# Substitutions in a nanobody designed against an AsnC/Lrp ligand binding domain

The target is the transcription regulator AsnC/Lrp ligand binding domain-containing protein from Bacillales.

Target sequence: MYNLQAMDESGTIEGYTVKINRAKAGYKLLAFVLVVIDRTEQIPAFRAFVSDCAEVLECHHLAGEYDYLLKVLVEDTGELEKFLSHTLKSVPGVIRSNTMISLSSLKEKWNR

Starting nanobody, numbered sequentially along the chain: QVQLQESGGGLVQPGGSLRLSCAASGRIFGIASMSWFRQAPGKEREFVAVAFWFGGRTFYADSVQGRFTVSRDDAKNTVYLQMNSLKPEDTAVYYCAIRQLLGSDSAYEYWGQGTQVTVSA

Modelled complex:
Amino acid sequence: MYNLQAMDESGTIEGYTVKINRAKAGYKLLAFVLVVIDRTEQIPAFRAFVSDCAEVLECHHLAGEYDYLLKVLVEDTGELEKFLSHTLKSVPGVIRSNTMISLSSLKEKWNR
Amino acid sequence: QVQLQESGGGLVQPGGSLRLSCAASGRIFGIASMSWFRQAPGKEREFVAVAFWFGGRTFYADSVQGRFTVSRDDAKNTVYLQMNSLKPEDTAVYYCAIRQLLGSDSAYEYWGQGTQVTVSA
Repeated sequence: MYNLQAMDESGTIEGYTVKINRAKAGYKLLAFVLVVIDRTEQIPAFRAFVSDCAEVLECHHLAGEYDYLLKVLVEDTGELEKFLSHTLKSVPGVIRSNTMISLSSLKEKWNR
Repeated sequence: QVQLQESGGGLVQPGGSLRLSCAASGRIFGIASMSWFRQAPGKEREFVAVAFWFGGRTFYADSVQGRFTVSRDDAKNTVYLQMNSLKPEDTAVYYCAIRQLLGSDSAYEYWGQGTQVTVSA
């Protein structure tokens, strides 16, 4: 049996939110951007940028060829180009990125 | 191609202030951001602050938020780090770095030689 009050008081629940239909809210382009950072010392600058960047919904540290995966939500392809060409490329240490545009989202679940 | 000269370091008492400067010369067009990093003895170099040319946005490491301010003077091609309420843990060599975008995939980073900041009672 779930006890929401106990989970909230213990910190098991980290917050409350709502799920919004992105297209009806005007954000019609979802993209996933893989990023490589050149030097370990530049990672904090990247994390600070990501933390304050409204276009970035998620940032995951990866094992493997790329260092980070960004989930990016913008209004259209023009805003995506601006994000990739100006914003992301300006971040210290970013040496490579690879962008995949989501055509549709078939399953998104925050909790098991 | 871009040369950086840092200045303004020195010895200061706790609670004091210093203003670091980083002057850029050479091929100074296409600058996208300028950053400050620092390295204390026996520690890894760590991020301090960054100023982006787009949107005038700035970001700071948690340890300096509210005490340090990064700014720029485009006419002088100079970026400043105003350091207030200095603490002994701010003692380090401070480095300036510039990120320059030239062409579609050309991103270059240039580093200064550093300036020493010492905060001691």

All structures and binding outcomes here are computed predictions rather than measurements.

## 1. Mutant S35R+F52Y+R99W

With S35R+F52Y+R99W applied, predicted binding is reduced relative to the parent, meaning the best design so far. In the parent, S35 of CDR1 grazes target P92, and F52 of CDR2 packs against target F49 and S90–P92. R99 of CDR3 donates hydrogen bonds to the target backbone at K89, V91 and V94. The mutant has no reliable pose, and no single substitution can be blamed.

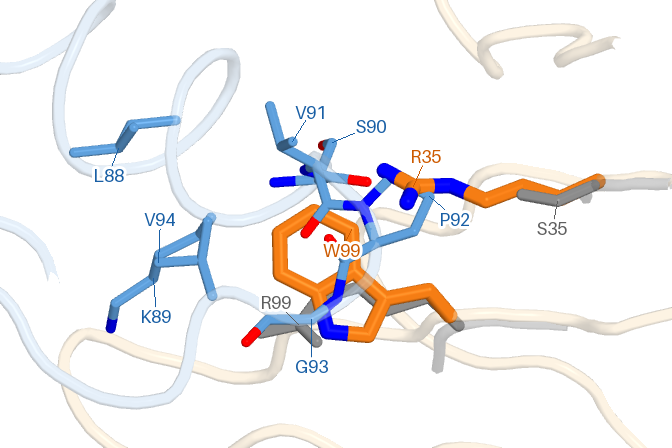
R99W and S35R are laid onto the parent's pose beside target L88–V94, with old side chains gray, new ones orange and target residues blue. Here and below, any dashes link polar atoms that lie close in one sampled model; a bond that most other predictions lack is treated as absent in the text.

## 2. Mutant F54R+R99M

Predicted affinity for F54R+R99M goes down. The CDR2 ring that rests on target H86 becomes a charged side chain, while methionine keeps much of the reach of R99 without its hydrogen-bond donors. Either could explain why no dependable complex emerges.

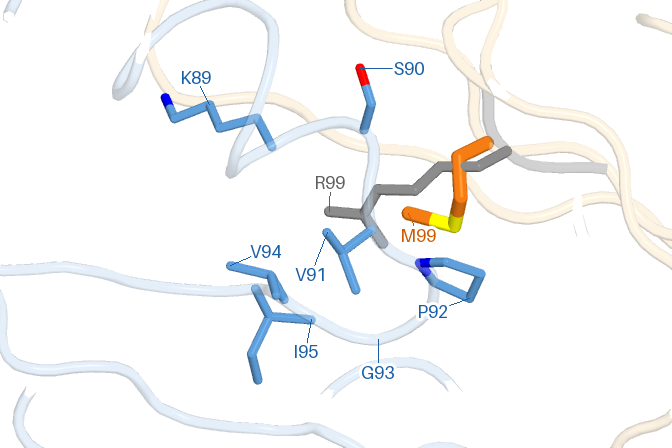
R99M is shown beside target K89–I95.

## 3. Mutant R99G+L101F

Swapped into the parent, R99G+L101F impairs modelled binding. Glycine removes the side chain that engages the target backbone, and phenylalanine enlarges the CDR3 residue lying against target K89. The binding mode becomes uncertain, and the two effects cannot be separated.

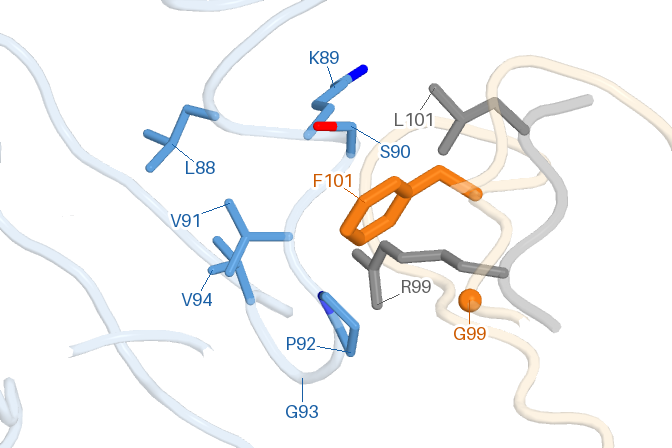
R99G and L101F are shown beside target L88–V94.

## 4. Mutant R99F

R99F alone is a predicted setback. Phenylalanine could in principle replace the arginine's packing on target S90 and V94, but it cannot donate hydrogen bonds to backbone carbonyls. The loss of a credible pose suggests that bulk is insufficient here.

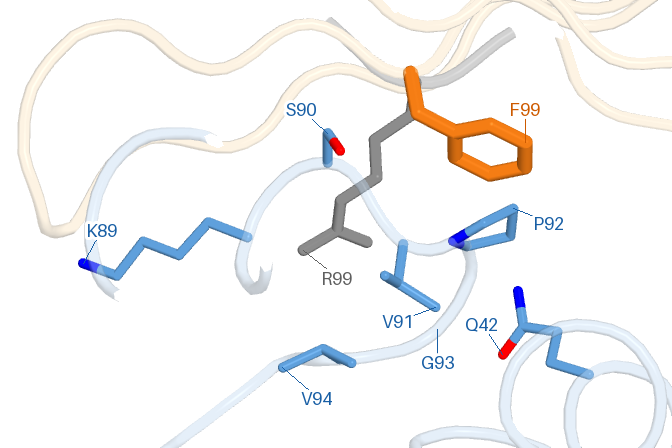
R99F is shown with target Q42 and K89–V94.

## 5. Mutant L101M

For L101M, expected binding goes down. The parent's leucine packs against target K89, whereas the methionine mutant cannot be placed with confidence. The contacts do not explain such sensitivity to a conservative change, although the branched shape of leucine may matter.

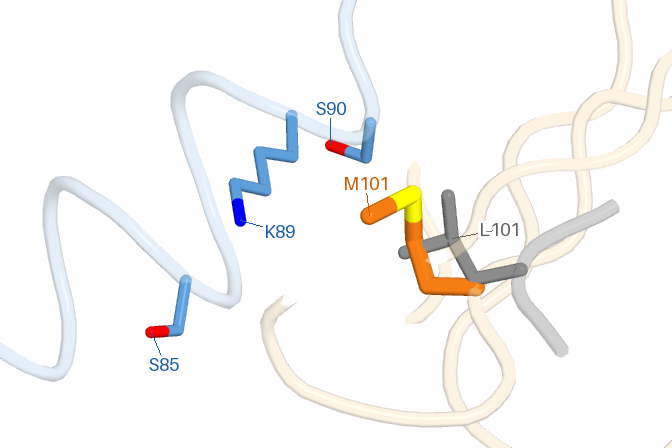
L101M is shown with target S85, K89 and S90.

## 6. Mutant R99N

With R99N applied, computed binding is reduced and no reliable pose remains. Asparagine can donate hydrogen bonds, but it is short and neutral, and probably cannot span the target backbone from K89 to V94 as arginine does.

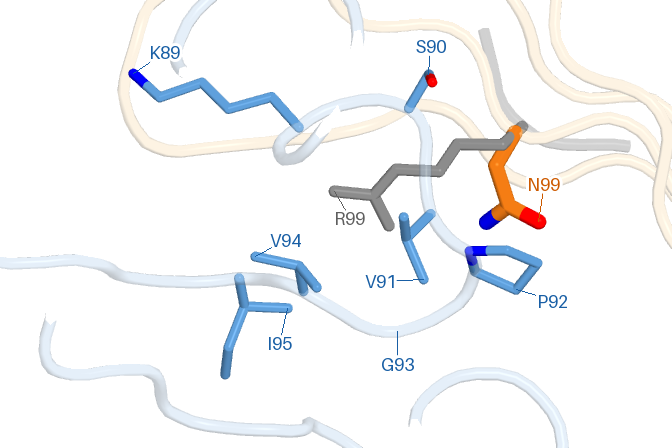
R99N is shown beside target K89–I95.

## 7. Mutant R99E+S104Y

Predicted affinity for R99E+S104Y goes down. Glutamate offers acceptors to target carbonyls that need donors. Tyrosine adds bulk to CDR3 where S104 forms a backbone hydrogen bond with target K89. The pose is unresolved, and either substitution may contribute.

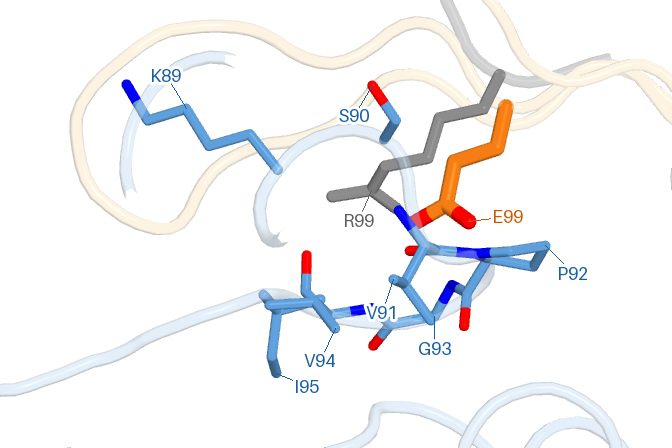
R99E is laid onto the parent's pose beside target K89–I95.

## 8. Mutant R99K+S104L

Introduced into the parent, R99K+S104L impairs predicted binding, again leaving no trustworthy pose. Lysine preserves the charge of R99 but lacks its broad, planar array of donors. Charge alone may therefore be inadequate, although the leucine introduced near target K89 confounds that inference.

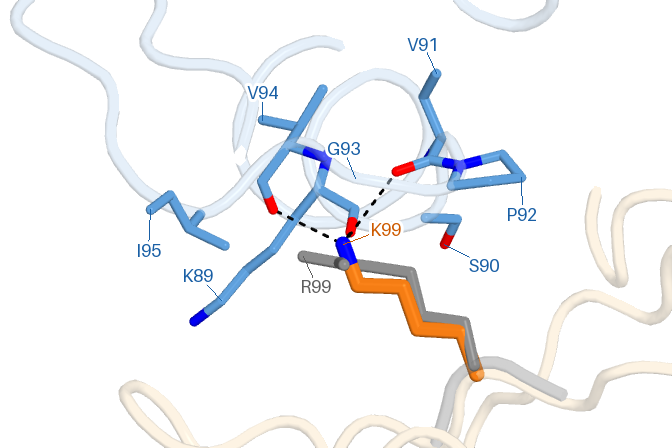
R99K is shown beside target K89–I95.

## 9. Mutant W53E

W53E is a large predicted improvement and becomes the parent. The CDR2 tryptophan makes no persistent target contact, and the glutamate only brushes target H86. Elsewhere, binder F54 gains packing on target F49, and binder L101 on target H86. The benefit thus appears indirect: a smaller, acidic residue may let the neighbouring loops settle against the target.

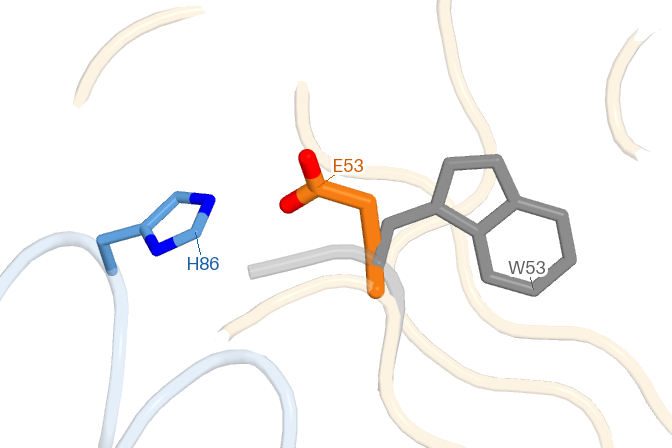
W53E is shown with target H86.

## 10. Mutant F59M+S104I

For F59M+S104I, modelled binding goes down. Methionine at CDR2 position 59 retains the ring's contacts with target A48, F49 and D52. I104 makes a backbone hydrogen bond to target K89, which the serine in this parent scarcely reaches. However, binder L101 leaves target H86 and binder E109 loses its bond to the target G93 backbone, so a shift in CDR3 may outweigh the gain.

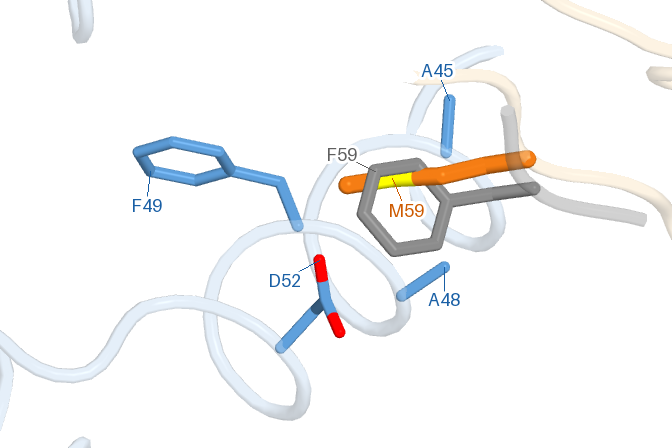
F59M is shown with target A45, A48, F49 and D52.

## 11. Mutant E53R+F54I+S104G

With E53R+F54I+S104G applied, predicted binding is sharply reduced. R53 makes no lasting contact, and I54 keeps only target H86, whereas phenylalanine also covers F49, T87 and S90. Binder F52 loses target P92, and binder L101 loses target H86. G104 gains a backbone hydrogen bond and binder D105 a salt bridge, both to target K89. These apparently cannot offset the charge reversal and lost packing.

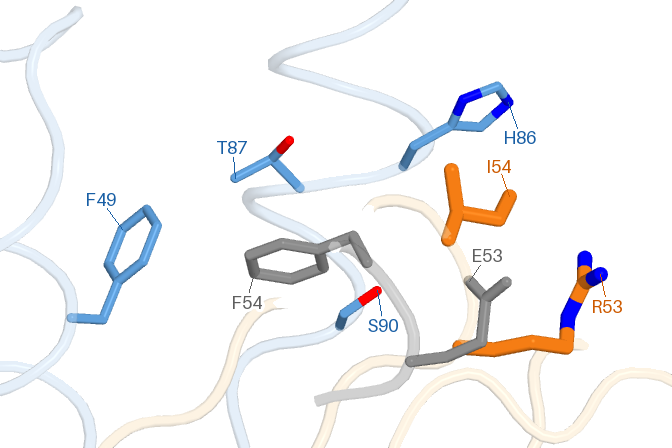
F54I and E53R are shown with target F49, H86, T87 and S90.

## 12. Mutant G55R+G103P+E109D

Predicted affinity for G55R+G103P+E109D goes up, and all three substitutions are carried forward. In CDR2, R55 forms a salt bridge with target E55 where glycine has no steady contact. P103 stays clear of the target, like the glycine before it, but may stiffen CDR3. The shorter D109 keeps the hydrogen bond to the target G93 backbone, giving up one to target Q42 and an unfavorable approach to target D38.

Binder D105 gains a backbone hydrogen bond to target K89, while binder V50 and F54 lose some packing. Better charge matching is a plausible cause, but no substitution is isolated.

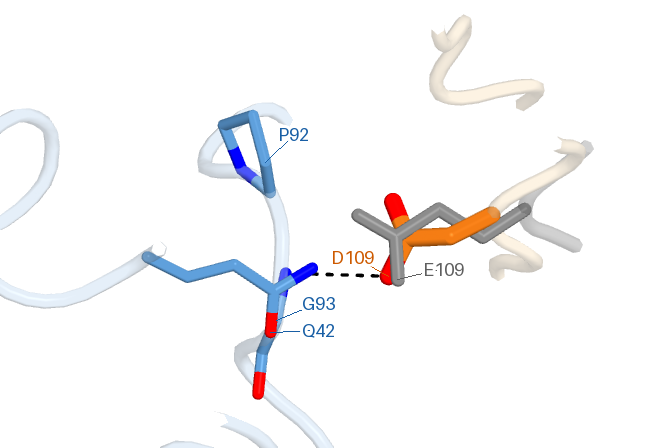
E109D is shown with target Q42, P92 and G93.

## 13. Mutant S33A+F54V

Swapped into the parent, S33A+F54V boosts predicted binding, and the pair is retained. In CDR1, A33 still packs on target P92 but loses the serine's hydrogen bond to the target S90 backbone. V54 gives up the ring's packing on target F49 and T87, and only skims H86 and S90. Binder V50 gains target A45, while binder F52 and R99 lose packing on target S90 and V94, respectively. These changes, mostly losses, do not readily explain the improvement.

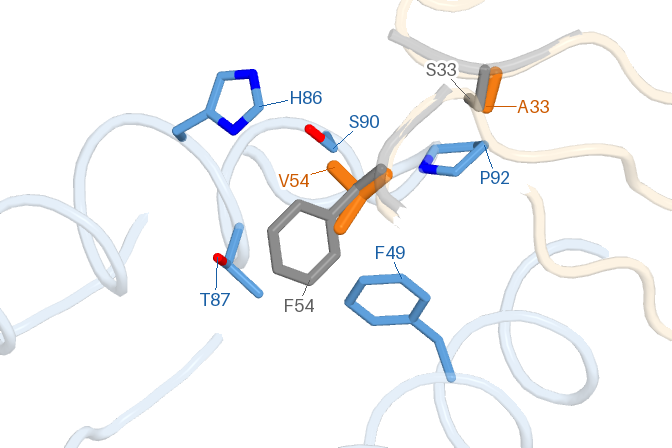
S33A and F54V are shown with target F49, H86, T87, S90 and P92.

## 14. Mutant R55L+F59I+R99Y

R55L+F59I+R99Y is a large predicted setback, with no reliable pose. Binder R55, now only loosely near target D52 and E55, loses its charge, and isoleucine replaces the ring lying across target A48, F49 and D52. Tyrosine cannot reproduce the backbone bonding of R99. Earlier mutants make position 99 the likeliest cause, though not necessarily the only one.

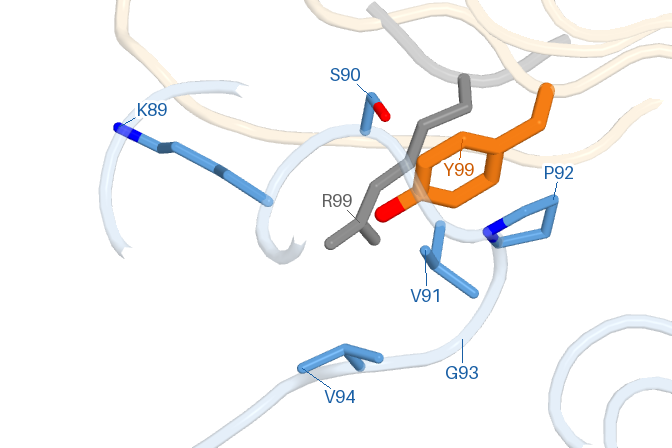
R99Y is shown beside target K89–V94.

## 15. Mutant E53Y+F59M

For E53Y+F59M, expected binding goes down steeply. The light contact of E53 with target H86 and the packing of F59 on target A48, F49 and D52 give way to an uncertain pose. Because F59M keeps its contacts in mutant 10, suspicion falls on the return of an aromatic residue to position 53, although the parents differ.

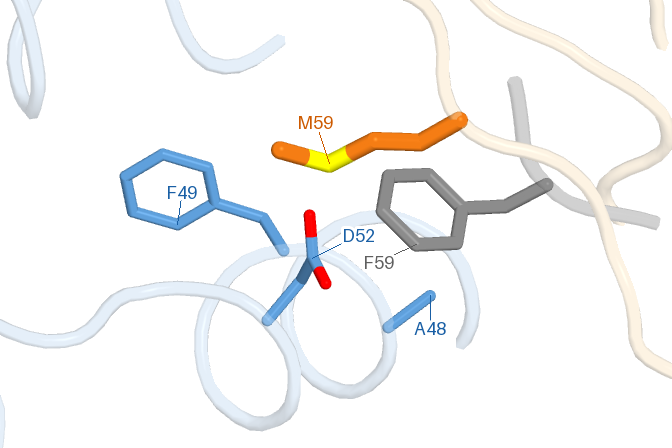
F59M is shown with target A48, F49 and D52.

## 16. Mutant R99E

With R99E applied alone, predicted binding is greatly reduced. The parent's arginine bonds to the target backbone at K89, V91 and V94 and packs along S90–P92, whereas the mutant has no dependable pose. A carboxylate facing carbonyl oxygens is probably repelled, and even the improved interface does not compensate.

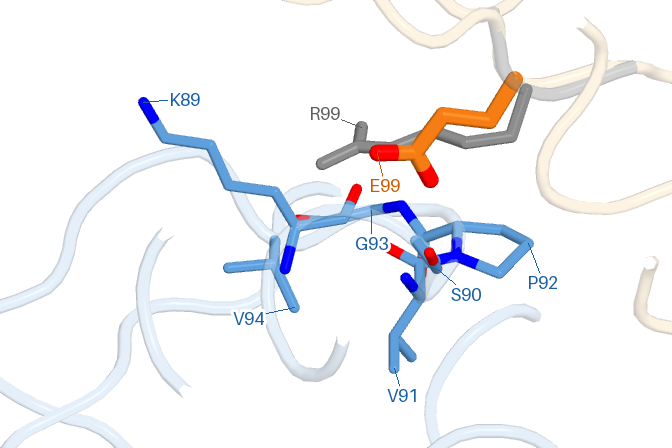
R99E is laid onto the parent's pose beside target K89–V94.

## 17. Mutant R55S+R57K+L101S

Predicted affinity for R55S+R57K+L101S goes down. In CDR2, K57 preserves the arginine's packing and salt bridge with target D52, but S55 loses the slight contact with target D52 and E55. S101 no longer packs on target K89. The two serines are the likelier causes, though neither is tested alone.

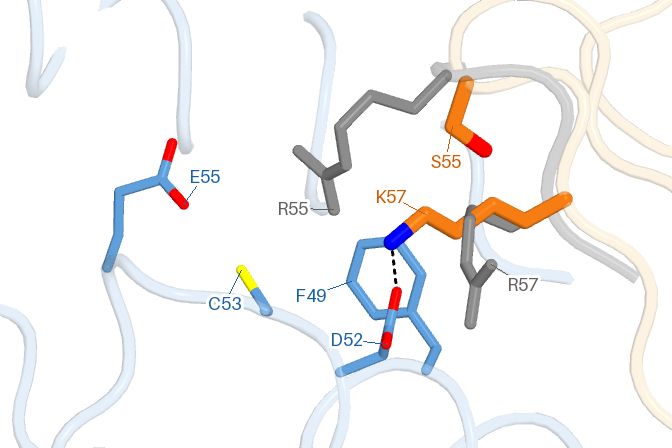
R57K and R55S are shown with target F49, D52, C53 and E55.

## What the target asks of a binder

The best design is mutant 13, which accumulates S33A, W53E, F54V, G55R, G103P and E109D. Its interface is modelled with confidence, and it is predicted to bind far better than the starting nanobody.

Final sequence: QVQLQESGGGLVQPGGSLRLSCAASGRIFGIAAMSWFRQAPGKEREFVAVAFEVRGRTFYADSVQGRFTVSRDDAKNTVYLQMNSLKPEDTAVYYCAIRQLLPSDSAYDYWGQGTQVTVSA

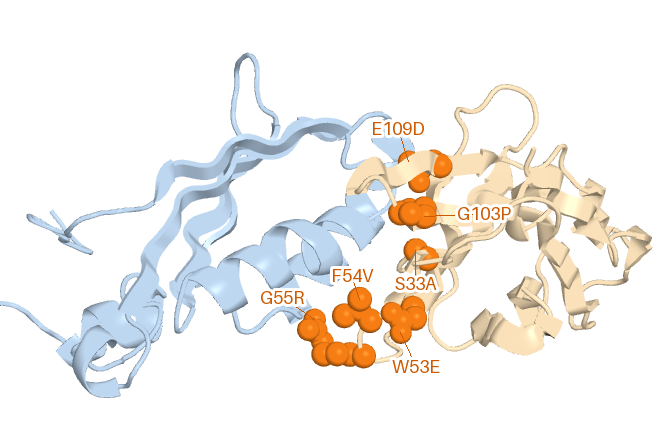
The final complex has the target in pale blue, the binder in pale orange and the side chains that differ from the start as orange spheres.

Above all, the predictions favor arginine at binder position 99, donating hydrogen bonds to the target backbone at K89, V91 and V94, where a helix runs into a loop. Every mutant that replaces it loses a reliable pose. Nearby, they favor leucine at 101 against target K89, small residues at 32 and 33 against target S90 and P92, and aspartate at 109 beside target G93.

The target helix spanning E41 to D52 is covered by hydrophobic binder residues: F37 and F47 from the framework, and V50, F52 and F59 from CDR2. Binder R45 and R57 form salt bridges with target E41 and D52, respectively. Several of these positions are never varied, so their support comes from the modelled contacts alone.

At the periphery, the predictions favor glutamate at 53, the only single substitution that helps, and, less certainly, valine at 54, arginine at 55 and proline at 103. They argue against replacing R99 or L101 and against bulky aromatic or basic residues at 53. They also caution against chasing additional bonds to target K89 at the expense of the surrounding packing.